Engineer: This site on a RusA family crossover junction endodeoxyribonuclease from Faecalibaculum rodentium mixes exposed leucines with polar and charged side chains, so a binder has to cover greasy patches without stranding polar groups.

The target is: MSQVEFSIPGDPCAKGRPRFIRATGQVMTPEKTANYEQLVKLSYLQQVERDKPLTGPLVAKIYANFAIPKSVSKKRQQRMMSRQEYPQKRPDADNLAKIVLDALNGIAYADDKEIVCLEVRKFWAEVPCVDVVLREI

The starting nanobody, numbered sequentially along its chain, is: QVQLQESGGGLVQAGGSLRLSCAGSGRMSDINIMAWFRQAPGKEREFVSSIKVSSGRTVYRDSVKGRFTIARDNAANAVYLQMNSLKPEDTAVYYCAALDVKASILYWGQGTQVTVSS

Here is the predicted structure of the unmutated complex.
Amino acid sequence: MSQVEFSIPGDPCAKGRPRFIRATGQVMTPEKTANYEQLVKLSYLQQVERDKPLTGPLVAKIYANFAIPKSVSKKRQQRMMSRQEYPQKRPDADNLAKIVLDALNGIAYADDKEIVCLEVRKFWAEVPCVDVVLREI
Amino acid sequence: QVQLQESGGGLVQAGGSLRLSCAGSGRMSDINIMAWFRQAPGKEREFVSSIKVSSGRTVYRDSVKGRFTIARDNAANAVYLQMNSLKPEDTAVYYCAALDVKASILYWGQGTQVTVSS
């Protein structure tokens, strides 16, 4: 059984929907979302030393770490650090999973349909990142 | 603090070859991995190849394996993509990318057009 782990640095991001720009009528995909998918791919390639993709069935765990706001009290920061409080902010857990798993198609595995179990969690943390675990069953 | 400039694109007939270059400037010592991506009109940007700075390990998308070769010149802070046996499906703007993992910064070049005619 094989397992890989890696971390995507920076603020958690999700795949945005195309937006209609009413002044010009153009459809625009958020630039931040496009860059995030490539960051996911390169983070995997940098951190995981594998010659071959994982083969399903797979378990995926995606832990999104949101930066604790500096503007809140020290007491609240401690509650956030100790996981007594959870982030209720975008991106939504399902959208985060979609962008991360879509980004890894053809790289970590052939197709994300091979993932039969998925866990997504959101936490507050000092350093923002998204931690990913992929495991062959 | 890192700037990337691609060159070497152009028009080529199917079966032909091109060599893309990406010159890096700035704090290139902070870069952990360099890569090529490509984007065809109306499609999403897709991974082509990467080279890990520390080990020289390379990875290729399946559709280019055996046809494309990525290489790095440490002395020139440059990465190259040798593209052989080109197909019309390889037509795209090719982008150089560099990742600084510690700073959480993904750098991009401006792209170079590759057009493969049948």

Analyst: Much of the site is one helix, with target Leu39, Leu42 and Leu45 lying among Gln38, Gln46 and Gln47. All structures and outcomes here are computed, not measured. Each candidate is built on the best design so far and compared with it.

Engineer: Should I expect Lys52Thr with Val101Ile to boost binding?

Analyst: Yes, a boost is predicted, and both carry forward. In CDR2, Thr52 gives up lysine's salt bridge to target Glu49 and hydrogen bond to the Gln46 backbone, only grazing Leu45. In CDR3, Ile101 rests on target Gln46 as valine did. The pose shifts, and binder Arg57 gains a hydrogen bond to the target's Leu45 backbone. That may offset the losses, but neither change can be credited alone.

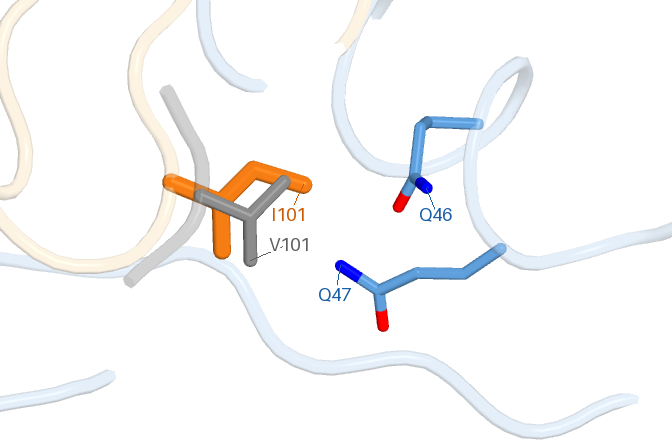
Val101Ile beside target Gln46 and Gln47, with the old side chain gray, the new one orange and target residues blue. The close-ups each come from a single predicted structure, whose polar contacts are dashed; the text follows the consensus of the predictions, so the two can differ.

Engineer: Should I prioritize Arg57Ser with Ser104Thr?

Analyst: No, predicted binding falls sharply, and no reliable pose emerges. Arg57 in CDR2 hydrogen-bonds to the backbone of target Leu45 and Arg50 and lies against Glu49, a reach serine probably cannot match. Ser104 in CDR3 touches target Pro9 and hydrogen-bonds to the Gly10 backbone. Either change could be responsible.

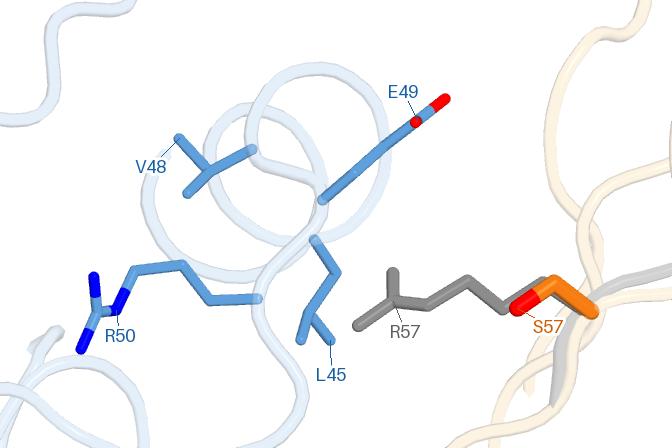
Arg57Ser overlaid on the earlier pose, near target Leu45, Glu49 and Arg50.

Engineer: Rate Arg57Phe with Ser104Tyr: helps, hurts, or neutral?

Analyst: It hurts badly in the prediction, leaving the binder's placement uncertain. Phenylalanine cannot donate arginine's hydrogen bonds, and tyrosine may crowd target Pro9.

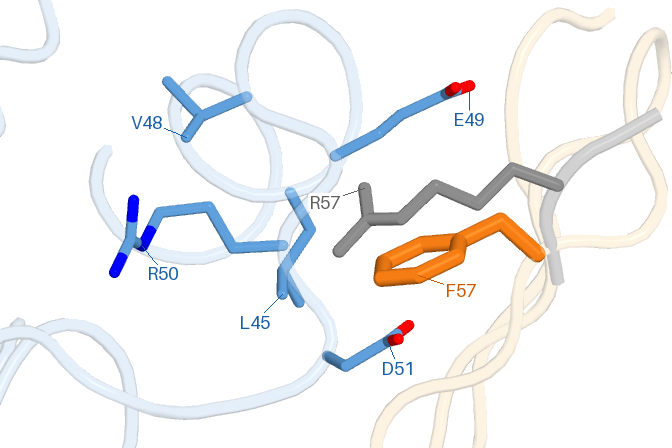
Arg57Phe near target Leu45, Glu49 and Arg50.

Engineer: Should Ser104Asn be considered a gain-of-binding variant?

Analyst: No, it loses predicted binding. Asparagine still touches target Pro9, but the hydrogen bond to Gly10 goes. Its larger amide may sit awkwardly against that loop.

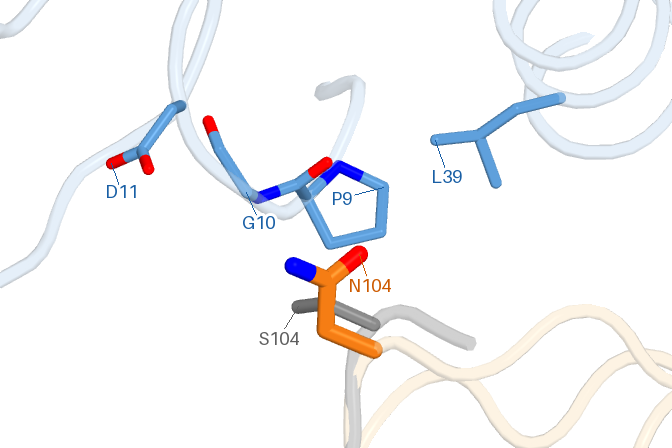
Ser104Asn beside target Pro9 and Gly10.

Engineer: Is Asn32Ser with Thr52Phe predicted to strengthen or weaken binding?

Analyst: To weaken it greatly, with no convincing complex. Serine shortens a CDR1 side chain that rests on target Gln46, while phenylalanine adds bulk where threonine just brushes Leu45. Lost contact and crowding are both plausible.

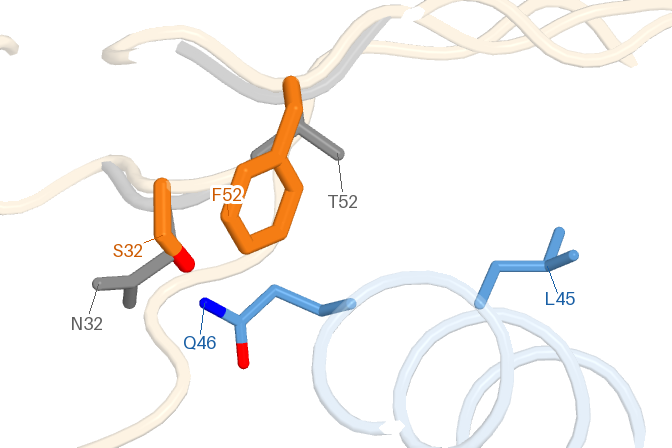
Thr52Phe and Asn32Ser overlaid on the earlier pose, near target Leu45 and Gln46.

Engineer: Should I expect Ser104Asp to boost binding?

Analyst: No, expect a decline. Like asparagine, aspartate keeps the contact with target Pro9 and loses the bond to Gly10. Since the neutral amide also suffers, charge is probably not the whole explanation.

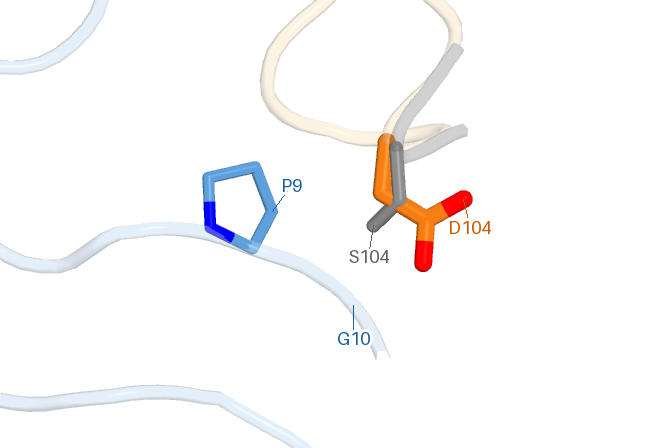
Ser104Asp beside target Pro9 and Gly10.

Engineer: Should I prioritize Leu99Ile?

Analyst: No, modelled binding drops steeply, and the pose becomes unreliable. Leu99 in CDR3 nestles against target Leu39 and Leu42. Isoleucine is just as greasy but branches nearer the backbone, so shape seems to matter here.

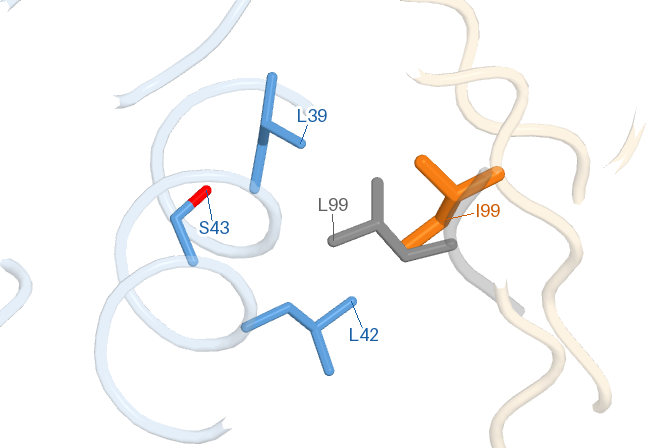
Leu99Ile near target Leu39 and Leu42.

Engineer: How would you rate Arg57Met with Ser104Gln?

Analyst: The pair is predicted to hurt severely, with no trustworthy docking. Methionine has much of arginine's length but no donors for the target backbone, and glutamine enlarges the residue beside target Pro9. Their effects cannot be separated.

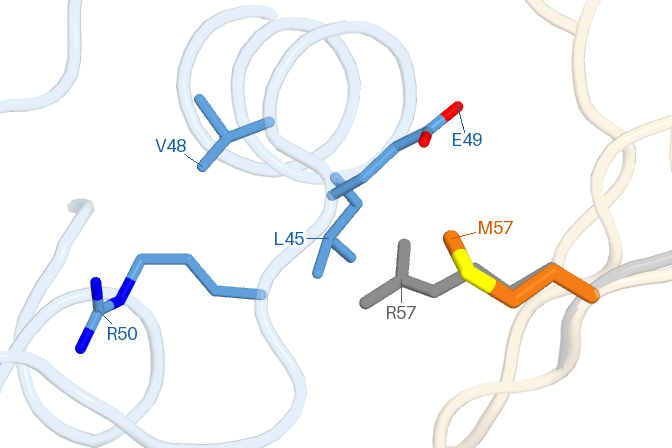
Arg57Met overlaid on the earlier pose, near target Leu45, Glu49 and Arg50.

Engineer: Does Ser50Asn count as a gain-of-binding variant?

Analyst: No, the computed loss is large, and the binder has no clear placement. Ser50 in CDR2 only skims target Leu45, so lost contact explains little. There may be no room for anything larger.

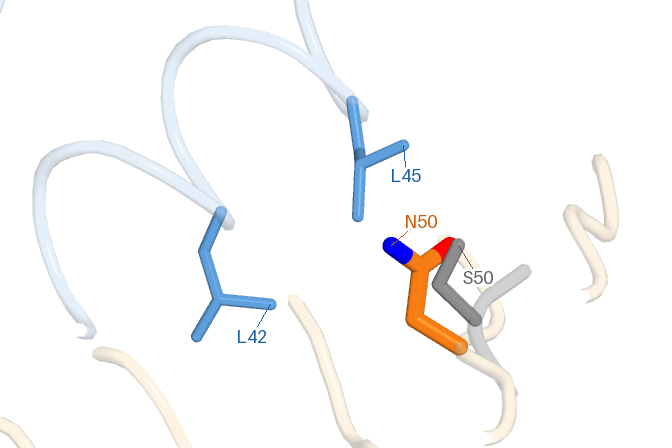
Ser50Asn near target Leu42 and Leu45.

Engineer: Would Ser50Gln with Arg57Leu strengthen or weaken binding?

Analyst: It is predicted to weaken it greatly, again without a dependable pose. Glutamine adds bulk beside target Leu45, and leucine cannot make arginine's hydrogen bonds.

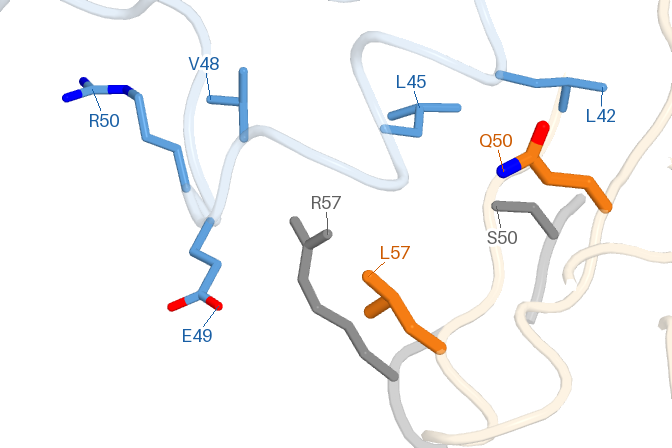
Arg57Leu and Ser50Gln near target Leu42, Leu45, Glu49 and Arg50.

Engineer: Should I expect a boost from Ile33Leu with Arg57Leu?

Analyst: No, expect a decline. In CDR1, Leu33 keeps isoleucine's contacts with target Leu42, Leu45 and Gln46. Leu57 still touches target Glu49 but loses the backbone bonds. The pose shifts, so binder Ile101 reaches target Pro9 while binder Leu99 leaves target Leu39. Because a complex is still modelled with Leu57, Ser50Gln probably contributed to the previous candidate's collapse.

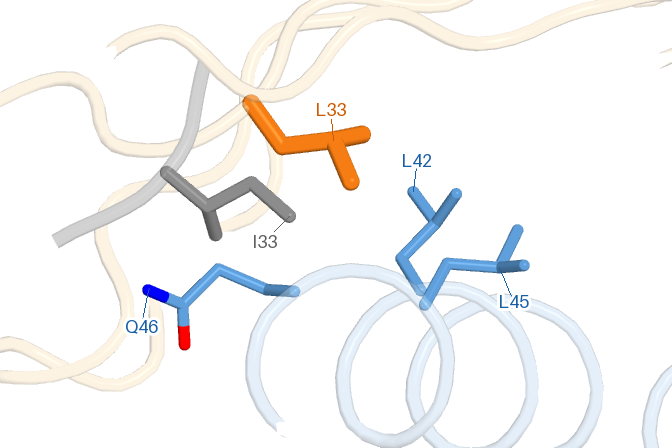
Ile33Leu against target Leu42, Leu45 and Gln46.

Engineer: Should I prioritize Ser50Thr with Arg57Gln?

Analyst: No, predicted binding falls a long way, with no settled pose. Threonine adds a methyl near target Leu45. Glutamine can donate hydrogen bonds, but is shorter than arginine and lacks its positive charge beside target Glu49. Either could matter.

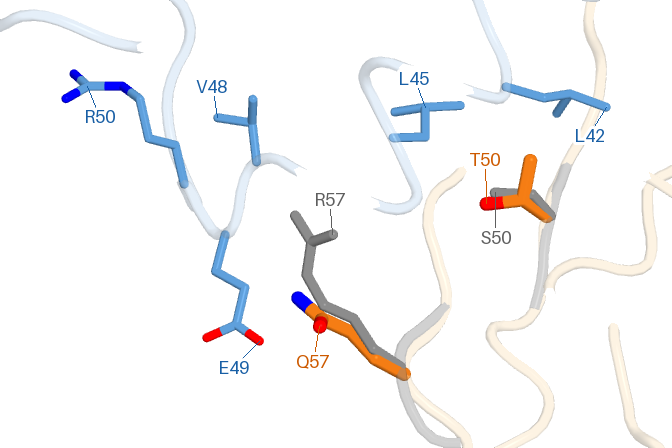
Arg57Gln and Ser50Thr overlaid on the earlier pose, near target Leu45, Glu49 and Arg50.

Engineer: Rate Ser104Ala: helps, hurts, or neutral?

Analyst: It helps in the prediction and carries forward. Alanine keeps the contact with target Pro9 while giving up the hydrogen bond to Gly10. Asparagine and aspartate lose that bond too, so a small nonpolar group against the proline ring seems to count for more than the bond.

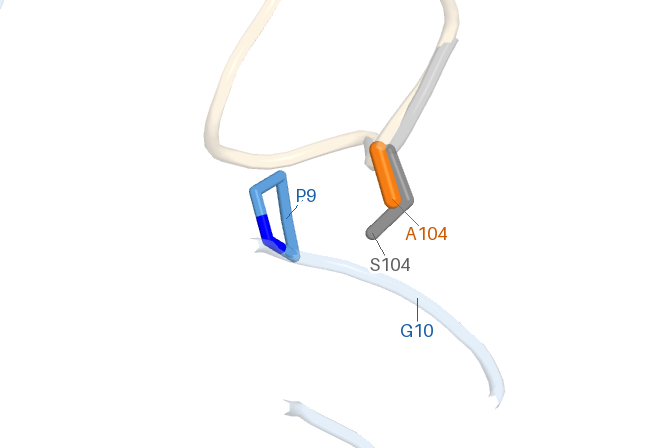
Ser104Ala beside target Pro9 and Gly10, with the old binder overlaid on the new pose.

Engineer: Should Ala35Val with Arg57Asp be considered a gain-of-binding variant?

Analyst: No, it loses heavily in the prediction, and no credible complex appears. Ala35 in CDR1 touches target Leu42, where valine may be too bulky. Arg57 now bonds to the target's Val48 backbone as well. Aspartate cannot replace those bonds and could repel target Glu49.

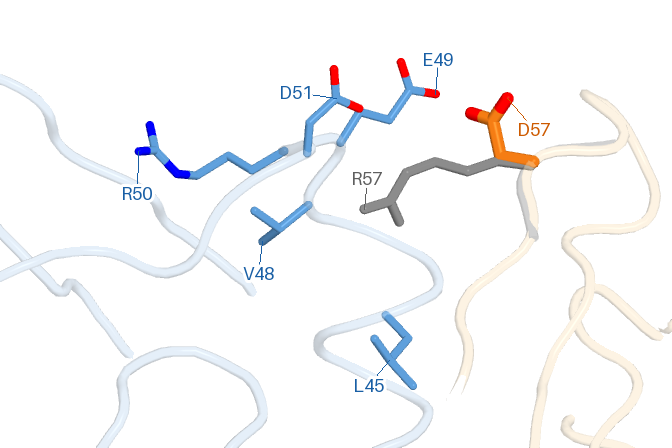
Arg57Asp overlaid on the earlier pose, near target Leu45, Val48, Glu49 and Arg50.

Engineer: Is Thr58Ile with Ile101His predicted to strengthen or weaken binding?

Analyst: To strengthen it, and both carry forward. Ile101 lies against target Pro9 and Gln46, whereas histidine keeps Pro9 and trades Gln46 for a hydrogen bond to Gln47. Its polar ring plausibly suits this mixed patch. CDR2 position 58 makes no steady target contact before or after, though an indirect contribution remains possible.

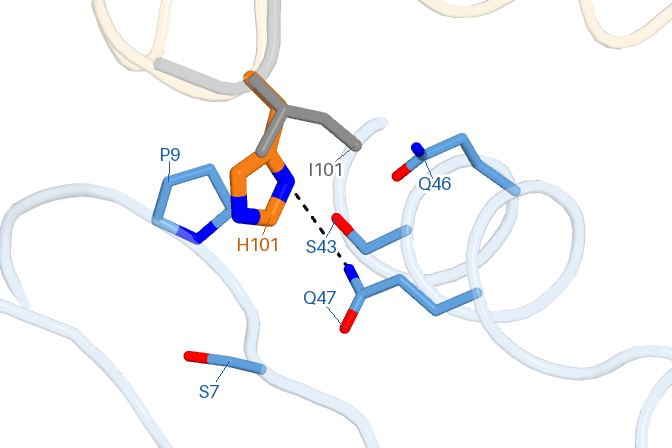
Ile101His near target Pro9, Gln46 and Gln47, with the old binder overlaid on the new pose.

Engineer: Should I expect Leu99Ser with Ala104Phe to boost binding?

Analyst: No, expect a steep decline, with the pose left in doubt. Serine removes the greasy side chain covering target Leu39 and Leu42, and phenylalanine puts a large ring where a methyl meets Pro9. Both may contribute.

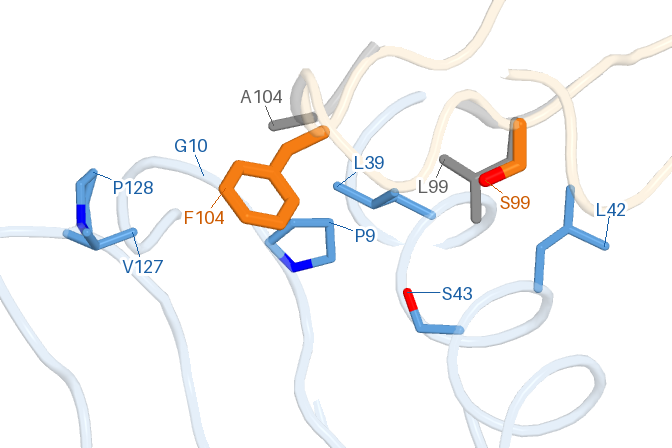
Ala104Phe and Leu99Ser overlaid on the earlier pose, near target Pro9, Leu39 and Leu42.

Engineer: Should I prioritize Ser50Phe with Arg57Met?

Analyst: No, computed binding falls sharply, and no firm placement emerges. Phenylalanine might seem suited to target Leu45, but it probably overfills the space, while methionine forfeits arginine's backbone bonds.

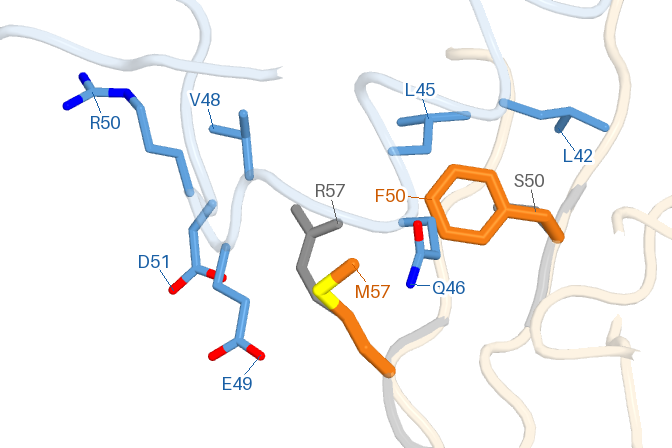
Arg57Met and Ser50Phe overlaid on the earlier pose, near target Leu45, Glu49 and Arg50.

Engineer: How would you rate Ala35Pro?

Analyst: It is predicted to hurt. Proline still touches target Leu42, but the pose shifts, and binder Leu106 in CDR3 slides from target Leu39 to Leu42. Proline's rigid ring and missing backbone NH may disturb the local structure.

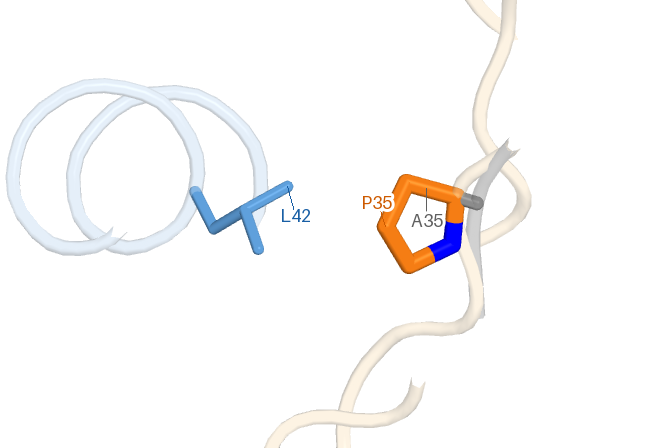
Ala35Pro against target Leu42, with the old binder overlaid on the new pose.

Engineer: Which design comes out best overall?

Analyst: The one with Lys52Thr, Thr58Ile, Ile101His and Ser104Ala, where position 101 began as valine. Its predicted binding is far better than the start's, and its interface is modelled with confidence.

Its sequence is: QVQLQESGGGLVQAGGSLRLSCAGSGRMSDINIMAWFRQAPGKEREFVSSITVSSGRIVYRDSVKGRFTIARDNAANAVYLQMNSLKPEDTAVYYCAALDHKAAILYWGQGTQVTVSS

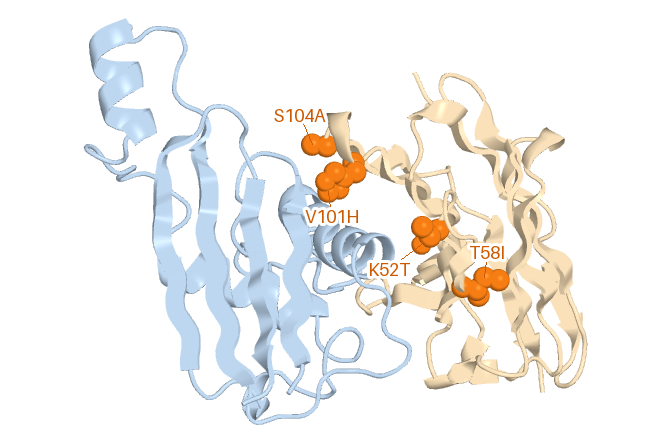
The final complex, with the target pale blue, the binder pale orange and side chains that differ from the start as orange spheres.

Engineer: So what does this target want from a binder?

Analyst: The predictions favor a closely fitted hydrophobic surface over the target's Leu39, Leu42 and Leu45, supplied by binder Ile33, Ala35, Val59, Leu99 and Leu106 with framework Phe37 and Phe47. Around it they favor well-placed hydrogen bonds, from binder Arg57 to the backbone at the helix end, His101 to target Gln47, and framework Trp108 to target Asn35. Against target Pro9, alanine is the preferred choice at binder position 104.

They disfavor larger side chains at binder positions 50 and 104, proline at 35, and even a close substitute for Leu99. Every candidate that replaces Arg57 also fares worse, although each carries a second change, so the case for keeping that arginine is consistent but indirect.